Client: The target is a bacterial protein containing a putative nitroreductase TM1586 domain. Its sequence, which may cover only that domain, is: MIEKRHTVRKYLDQPLDMALVDLLNDRIKQNNELYNLTFKLVTNESDGLSSLAKIMSNNTIQNYIVLAGKECSSLDEKIGYCGADLILYAQSLGLNTWWCGGMFNGKNALKHLDDKDVRVNGVIVIGYGKTQGVPHKSKTADQISHYQGVVPDWFNAGIKALLLAPSALNRQPYIVNGVGNKVSFKVKSGPLSQVDLGIGKYFFEFGAGKSNFEWS

The starting minibinder, 63 residues long, is: LHLTPMEGIMLKDALPIIPEIIQDYKNDLKEIKNSKDGEKEKKEKRKEALERYISDMQSLFSV

Here is the predicted structure of the unmutated complex.
Amino acid sequence: MIEKRHTVRKYLDQPLDMALVDLLNDRIKQNNELYNLTFKLVTNESDGLSSLAKIMSNNTIQNYIVLAGKECSSLDEKIGYCGADLILYAQSLGLNTWWCGGMFNGKNALKHLDDKDVRVNGVIVIGYGKTQGVPHKSKTADQISHYQGVVPDWFNAGIKALLLAPSALNRQPYIVNGVGNKVSFKVKSGPLSQVDLGIGKYFFEFGAGKSNFEWS
Amino acid sequence: LHLTPMEGIMLKDALPIIPEIIQDYKNDLKEIKNSKDGEKEKKEKRKEALERYISDMQSLFSV
Repeated sequence: MIEKRHTVRKYLDQPLDMALVDLLNDRIKQNNELYNLTFKLVTNESDGLSSLAKIMSNNTIQNYIVLAGKECSSLDEKIGYCGADLILYAQSLGLNTWWCGGMFNGKNALKHLDDKDVRVNGVIVIGYGKTQGVPHKSKTADQISHYQGVVPDWFNAGIKALLLAPSALNRQPYIVNGVGNKVSFKVKSGPLSQVDLGIGKYFFEFGAGKSNFEWS
Repeated sequence: LHLTPMEGIMLKDALPIIPEIIQDYKNDLKEIKNSKDGEKEKKEKRKEALERYISDMQSLFSV
């Protein structure tokens, strides 16, 4: 599942199955309540995407998730973490996604939200892909991580999963250090770096197993 | 065509990455040329390399 997930930018002219819409809405509601976010699935509409995104997709975008929440100190990290949950959940439902962290129209996306006193961070396009996409260019484990001592299997699994995560500009700006059962995760400065931190933590946890370590 | 403010910011950071993507594509084609694969298999691998190149270039504007 995680190894099969790739960014897909062009979509079939096929409405989302209502059963899948219900499942997505349930997952979004759970994440919104747990993390104090205001994500919203918008179906049969592409107004929240920029002109550039519409061109890249050959105007085949049909649905998107608004990524938003009330301003707080960790907003962008929470958005990254919960967006990562949703792109992997969508993959498990047989859907494809495209995370548009810069190619979105915030004013149009905001119109779909009940609470207007929030910040729109981006959108995730979702639908039935025309293809399943291709693996992104990726760094190696040695380029982004270091472990003091004999590397445990869970750390290797965490890094392997992390390298499968999407990131802004495909920068993979990760700096991951492990010792014992402690893992520190930093990101290099750059566009959407706190979103990449949230995405990266989710993917590392997915591979490593949360019971094996503590964030430091 | 008007870019959003965030698209403009991402474009500035994307420019240094372009030569790396081009070099990766050139390396992929060289590896295919030097392989022992049959011509049909080489054609498929060249198609995959081109698809990856296009995807890498398109990633310069998104997550």

What is the site like?

Consultant: It is mostly loops, with some helix and strand. The binder's first helix lies against target G102, L169 and P191, its second meets target R9 and M56, and both reach target K137. Its C-terminal tail sits by target W98 and W99. All structures here are models, and the effects on binding are estimates that no experiment has tested.

Client: The first round makes D13N, F61H and S62V. What happens?

Consultant: The predicted effect is strongly negative. At the end of the second helix, H61 loses the phenylalanine's contact with target L52. In the tail, V62 loses serine's hydrogen bonds to target W98 and the L169 backbone. N13, in the first helix, still touches target P191. The losses near the tail are the likelier cause, and the starting design remains the incumbent.

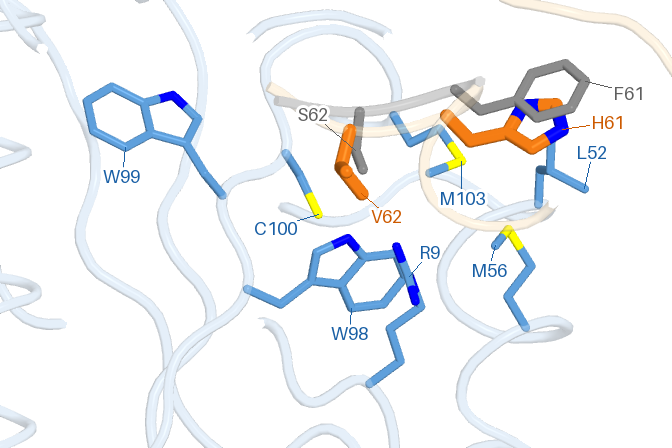
S62V and F61H near target L52, M56, W98 and M103, with old side chains gray, new ones orange and target residues blue. Each close-up shows one of several predicted models, with close polar atoms joined by dashes; the text counts only contacts that most of the models share.

Client: What about S62I with V63N?

Consultant: They are expected to hurt badly, and the binder has no reliable placement. Originally V63 rests against target W99 and P166 to A168, while S62 bonds to target W98. Putting a polar group in the first spot and a hydrocarbon in the second plausibly mismatches both.

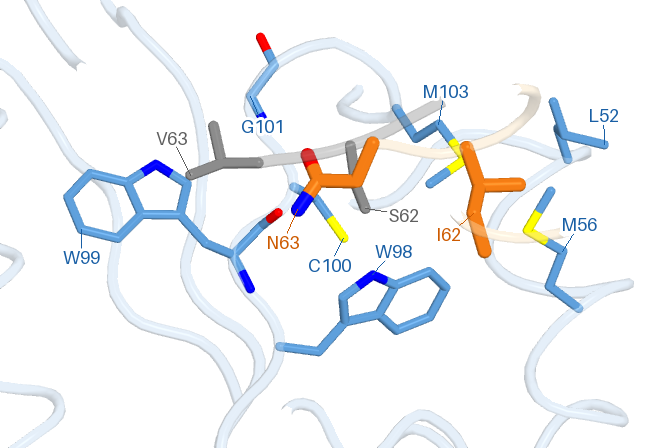
V63N and S62I near target W98, W99 and M103, overlaid on the earlier pose.

Client: And Q58K with S59K?

Consultant: These have a large negative predicted effect, with no dependable bound structure. Both original residues, on the second helix, hydrogen-bond to target R9. Lysines cannot accept those bonds and would probably repel the arginine.

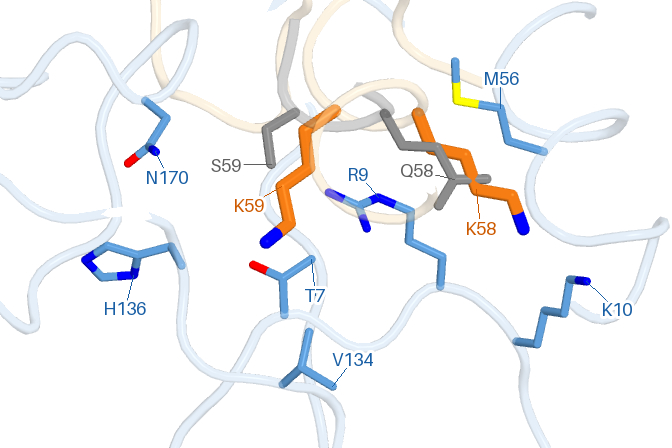
S59K and Q58K near target R9, M56 and N170, overlaid on the earlier pose.

Client: How do D24Q, D56N and S62N fare?

Consultant: Their predicted effect is about neutral, so the incumbent stays. Q24, on the first helix, loses the salt bridge to target K137, while N56, on the second, keeps its bond to that residue's backbone. N62 trades the target W98 bond for bonds to the backbone of G101 to M103. Binder S59 also lets go of target R9, so gains and losses may cancel.

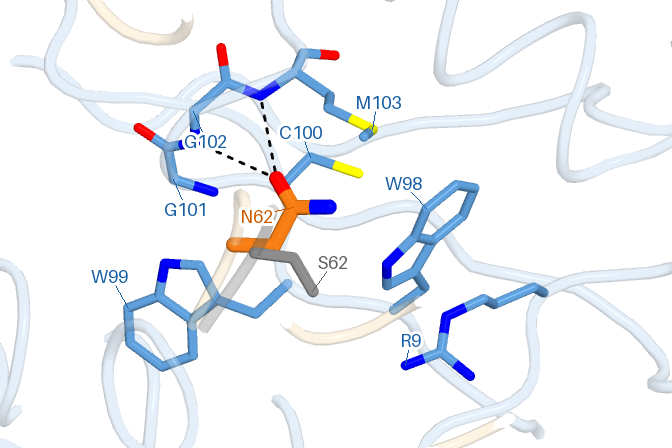
S62N near target W98, G101, G102 and M103.

Client: What do T4N, D13H and A14S do?

Consultant: They are expected to help, and all three enter the incumbent. In the N-terminal loop, T4 bonds to the backbone of target G102, whereas the longer amide of N4 also reaches that of F104. H13 still lies against target P191, and S14 only brushes target L169, as alanine does. The added bond is an attractive explanation, but no swap is isolated.

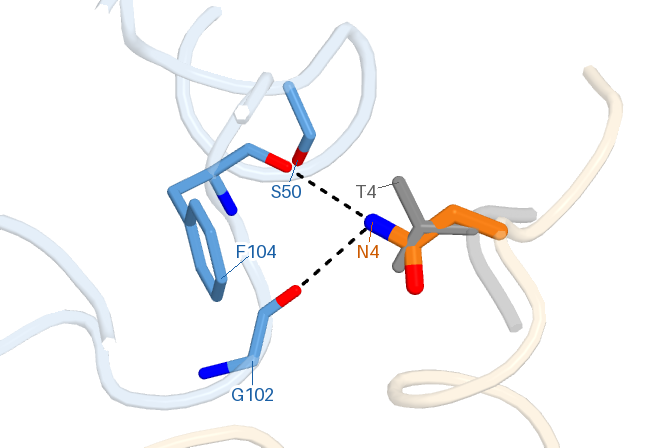
T4N near target S50, G102 and F104.

Client: Next come L3I, H13K and D24P.

Consultant: Here the predicted effect is negative. Binder position 3 hardly meets target L52 either way, and K13 keeps the contact with target P191. P24 loses its hold on target K137, and the bond from binder S59 to target R9 disappears. Proline may also distort the first helix.

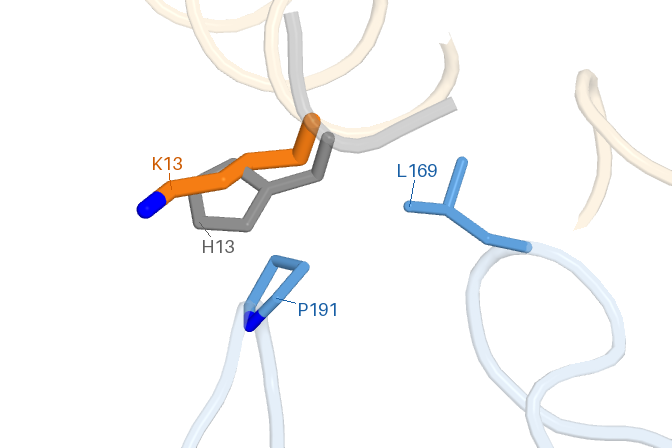
H13K near target L169 and P191.

Client: What follows from F61L, S62R and V63I?

Consultant: The trio is expected to hurt severely, leaving the binding position uncertain. F61 normally fits against target L52, M56 and M103, and V63 against target W99. Their replacements stay hydrophobic but change shape, while R62 brings bulk and positive charge close to target R9. Any of these could unseat the tail.

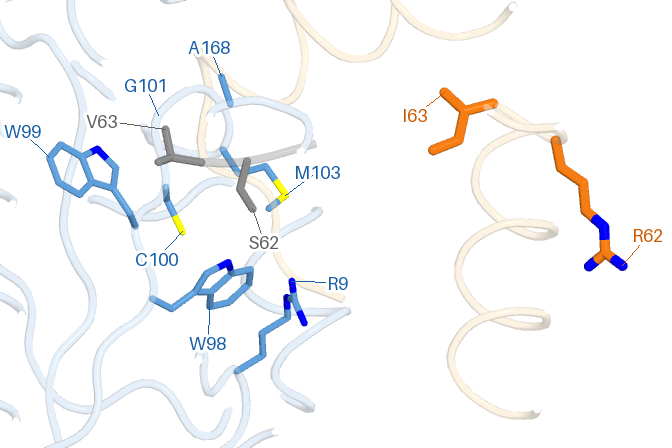
V63I and S62R near target R9, W98, W99 and A168, overlaid on the earlier pose.

Client: How about M10L, S55A and L60K?

Consultant: The predicted effect is sharply negative, and no trustworthy complex emerges. In the incumbent, M10 on the first helix leans on target L169. On the second, L60 grazes that leucine and S55 grazes target R9 and V134. Branching at 10 or charge at 60 might disturb this hydrophobic packing, though the cause is unresolved.

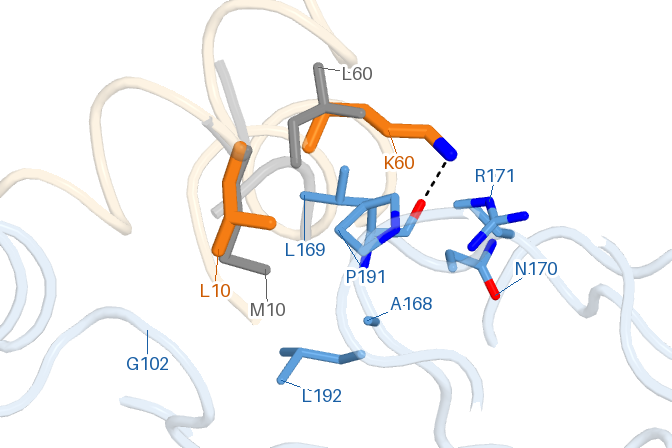
M10L and L60K near target L169, N170 and L192.

Client: What does R52W do alone?

Consultant: It is expected to hurt. R52, on the second helix, skims the target loop from V134 to K137. Tryptophan settles against target P135, but binder L1 loses target L52 and binder S59 loses its bond to target R9. The bulky ring may gain local contact by shifting the binder elsewhere.

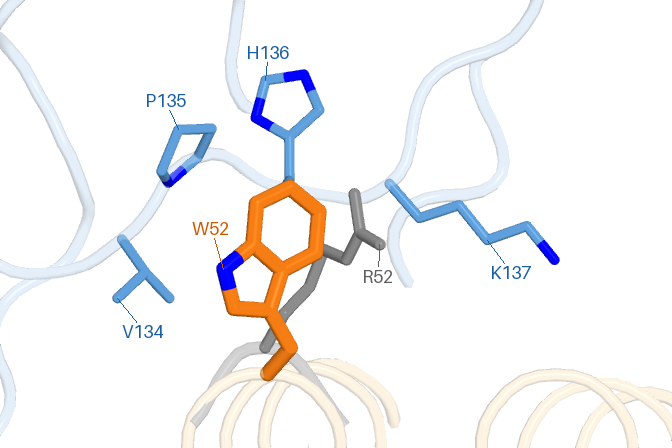
R52W near target V134, P135, H136 and K137.

Client: And N4T with M6K?

Consultant: That pair has a negative predicted effect. Threonine gives up the bond to target F104. K6, in the first helix, keeps methionine's contact with target G102, touches F104 and bonds to the N121 backbone, while binder S59 loses target R9. This fits a preference for N4, although the lysine could also be responsible.

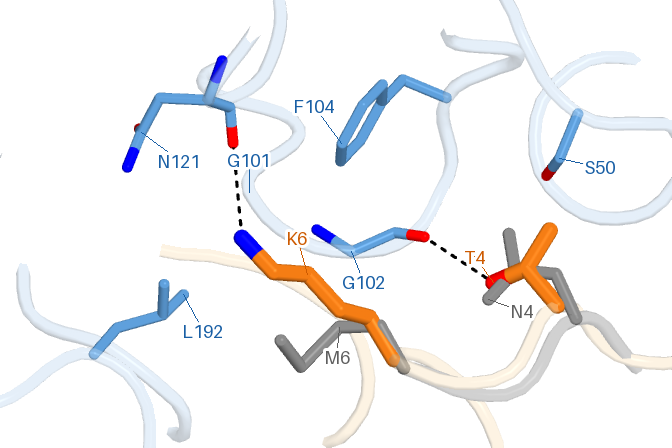
M6K and N4T near target G102, F104 and N121.

Client: What happens with S55D?

Consultant: The predicted effect is positive, and D55 joins the incumbent. Where serine scarcely reaches target R9 and V134, aspartate forms a salt bridge with the arginine and sits against the valine. This swap comes alone, so the credit is its own, most likely through charge pairing.

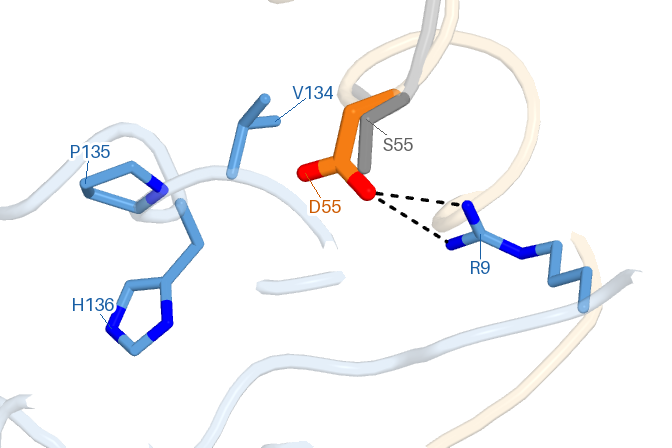
S55D near target R9 and V134.

Client: How do D24K and Q58W compare?

Consultant: They are expected to make little difference and are not kept. K24 loses the salt bridge to target K137, but binder E20 forms one instead. W58 still lies against target R9 and M56, though it and S59 no longer bond to R9. Binder D56 gains a bond to the target K137 backbone, so neighbors seem able to compensate.

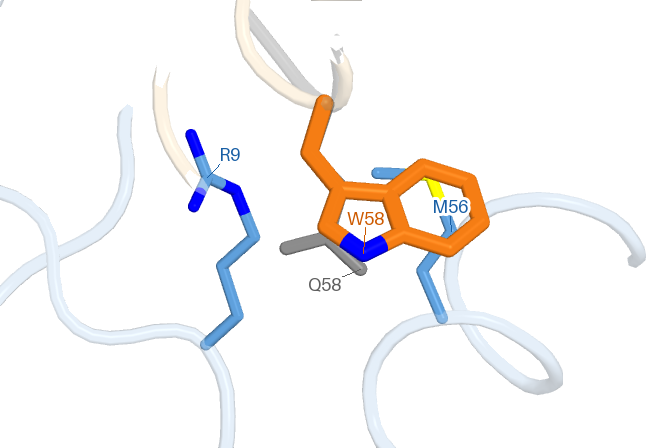
Q58W near target R9 and M56.

Client: What about S14D and S59A?

Consultant: Together they are expected to hurt greatly. A59 cannot bond to target R9, and binder S62 loses its bond to target W98. D14 brushes target L169 as serine does, but puts charge beside a hydrophobic residue. The S59 bond also vanishes in neutral rounds, so its loss is an incomplete explanation.

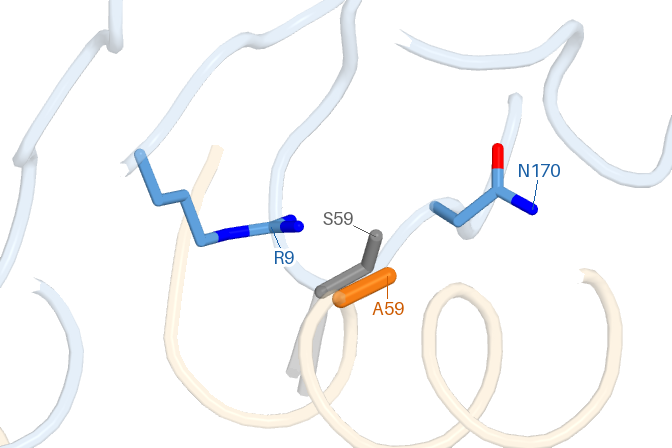
S59A near target R9 and N170.

Client: And R52Q with S62D?

Consultant: These are expected to help, and both are carried forward. Where R52 only skims target V134, Q52 bonds to the backbone of P135. D62 preserves serine's bonds to target W98 and the L169 backbone, rests against W98 and adds a salt bridge to R9. Binder V63 loses target P166. A second acid beside the arginine makes chemical sense, but the swaps share the credit.

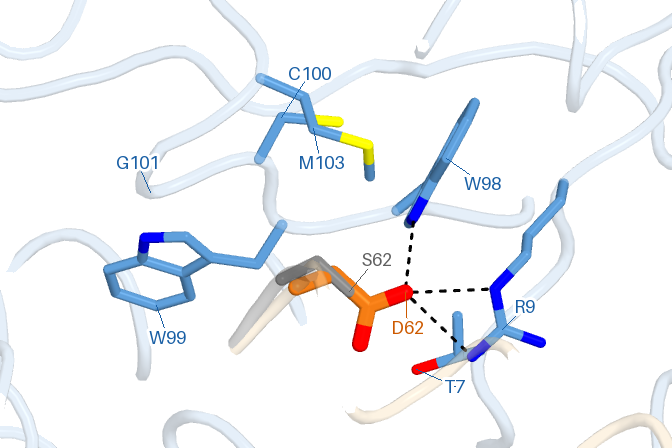
S62D near target R9, W98 and W99.

Client: What do S59E and D62A bring?

Consultant: Their predicted effect is heavily negative, with no convincing placement. Alanine removes the carboxylate that engages target R9 and W98. S59 now lies in light contact with target R9, L169 and N170, where glutamate may be too large despite its suitable charge.

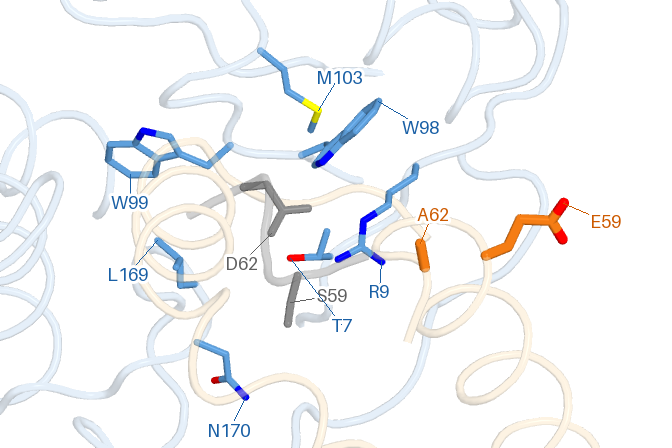
D62A and S59E near target R9, W98 and N170, overlaid on the earlier pose.

Client: How do E7K, M10Q and E51G fare?

Consultant: They are expected to hurt a great deal. On the first helix, E7 bonds to target S50 and lies against L52 and M103, whereas K7 holds no lasting contact. Binder L1 also loses target S51 and I55, and N4 loses F104, suggesting that the N-terminal end loosens. Q10 still meets target L169, while G51 drops a faint contact with target V134 and may weaken the second helix.

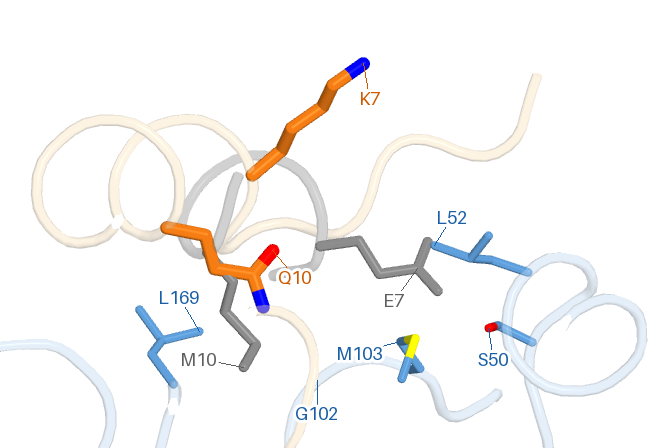
E7K and M10Q near target S50, L52, M103 and L169.

Client: And E7R with D62M?

Consultant: The predicted effect is strongly negative, and the pose is unreliable. Arginine reverses the charge of the residue bonded to target S50, and methionine cannot form the salt bridge to target R9. Both ends of the binder plausibly lose an anchor, so the incumbent stands.

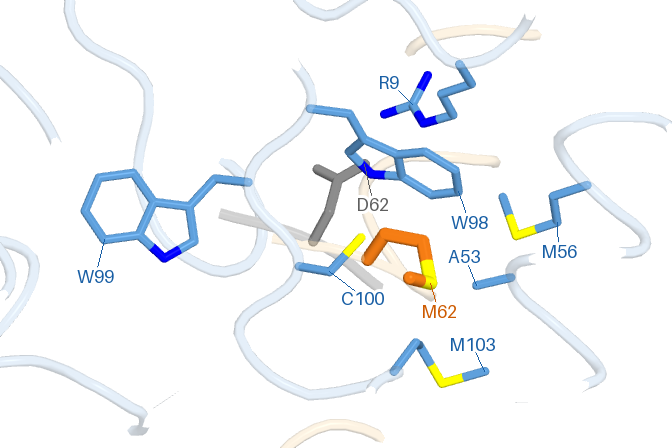
D62M near target R9, M56, W98 and M103.

Client: Which design comes out best overall?

Consultant: The one carrying T4N, D13H, A14S, R52Q, S55D and S62D. It is predicted to bind far better than the start, with a confidently modelled interface. Its sequence is: LHLNPMEGIMLKHSLPIIPEIIQDYKNDLKEIKNSKDGEKEKKEKRKEALEQYIDDMQSLFDV

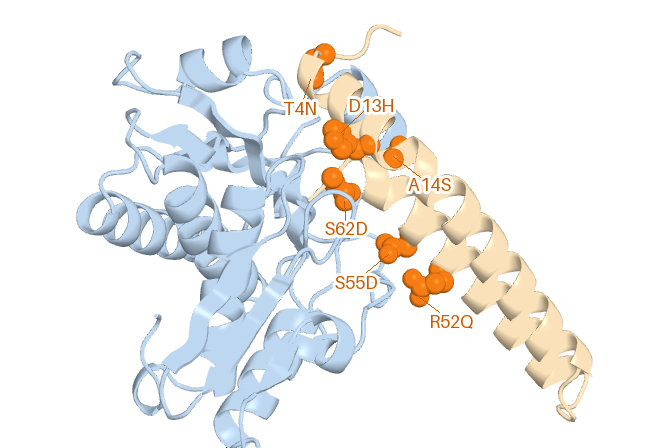
The final complex, with the target pale blue, the binder pale orange and side chains that differ from the start as orange spheres.

Client: So what does this target want from a binder?

Consultant: The predictions favor acidic side chains around target R9, most clearly binder D55 and probably D62. Position 62 seems to need a compact polar residue, since serine, asparagine and aspartate are accommodated, while every variant with a hydrophobic residue or arginine there fares much worse. Beside it, they favor F61 against target L52, M56 and M103, V63 against target W99, and the small S59.

Toward the other end, they favor E7 at target S50 and M10 on target L169. The amides N4 and Q52 suit the exposed backbone of target loops. Positions 24 and 58 look more tolerant.

They argue against positive charge at 7 or near target R9, tryptophan at 52, proline in the first helix and hydrophobic residues at 62. Most swaps come in groups, so only the preferences at 55 and against tryptophan at 52 rest on single changes.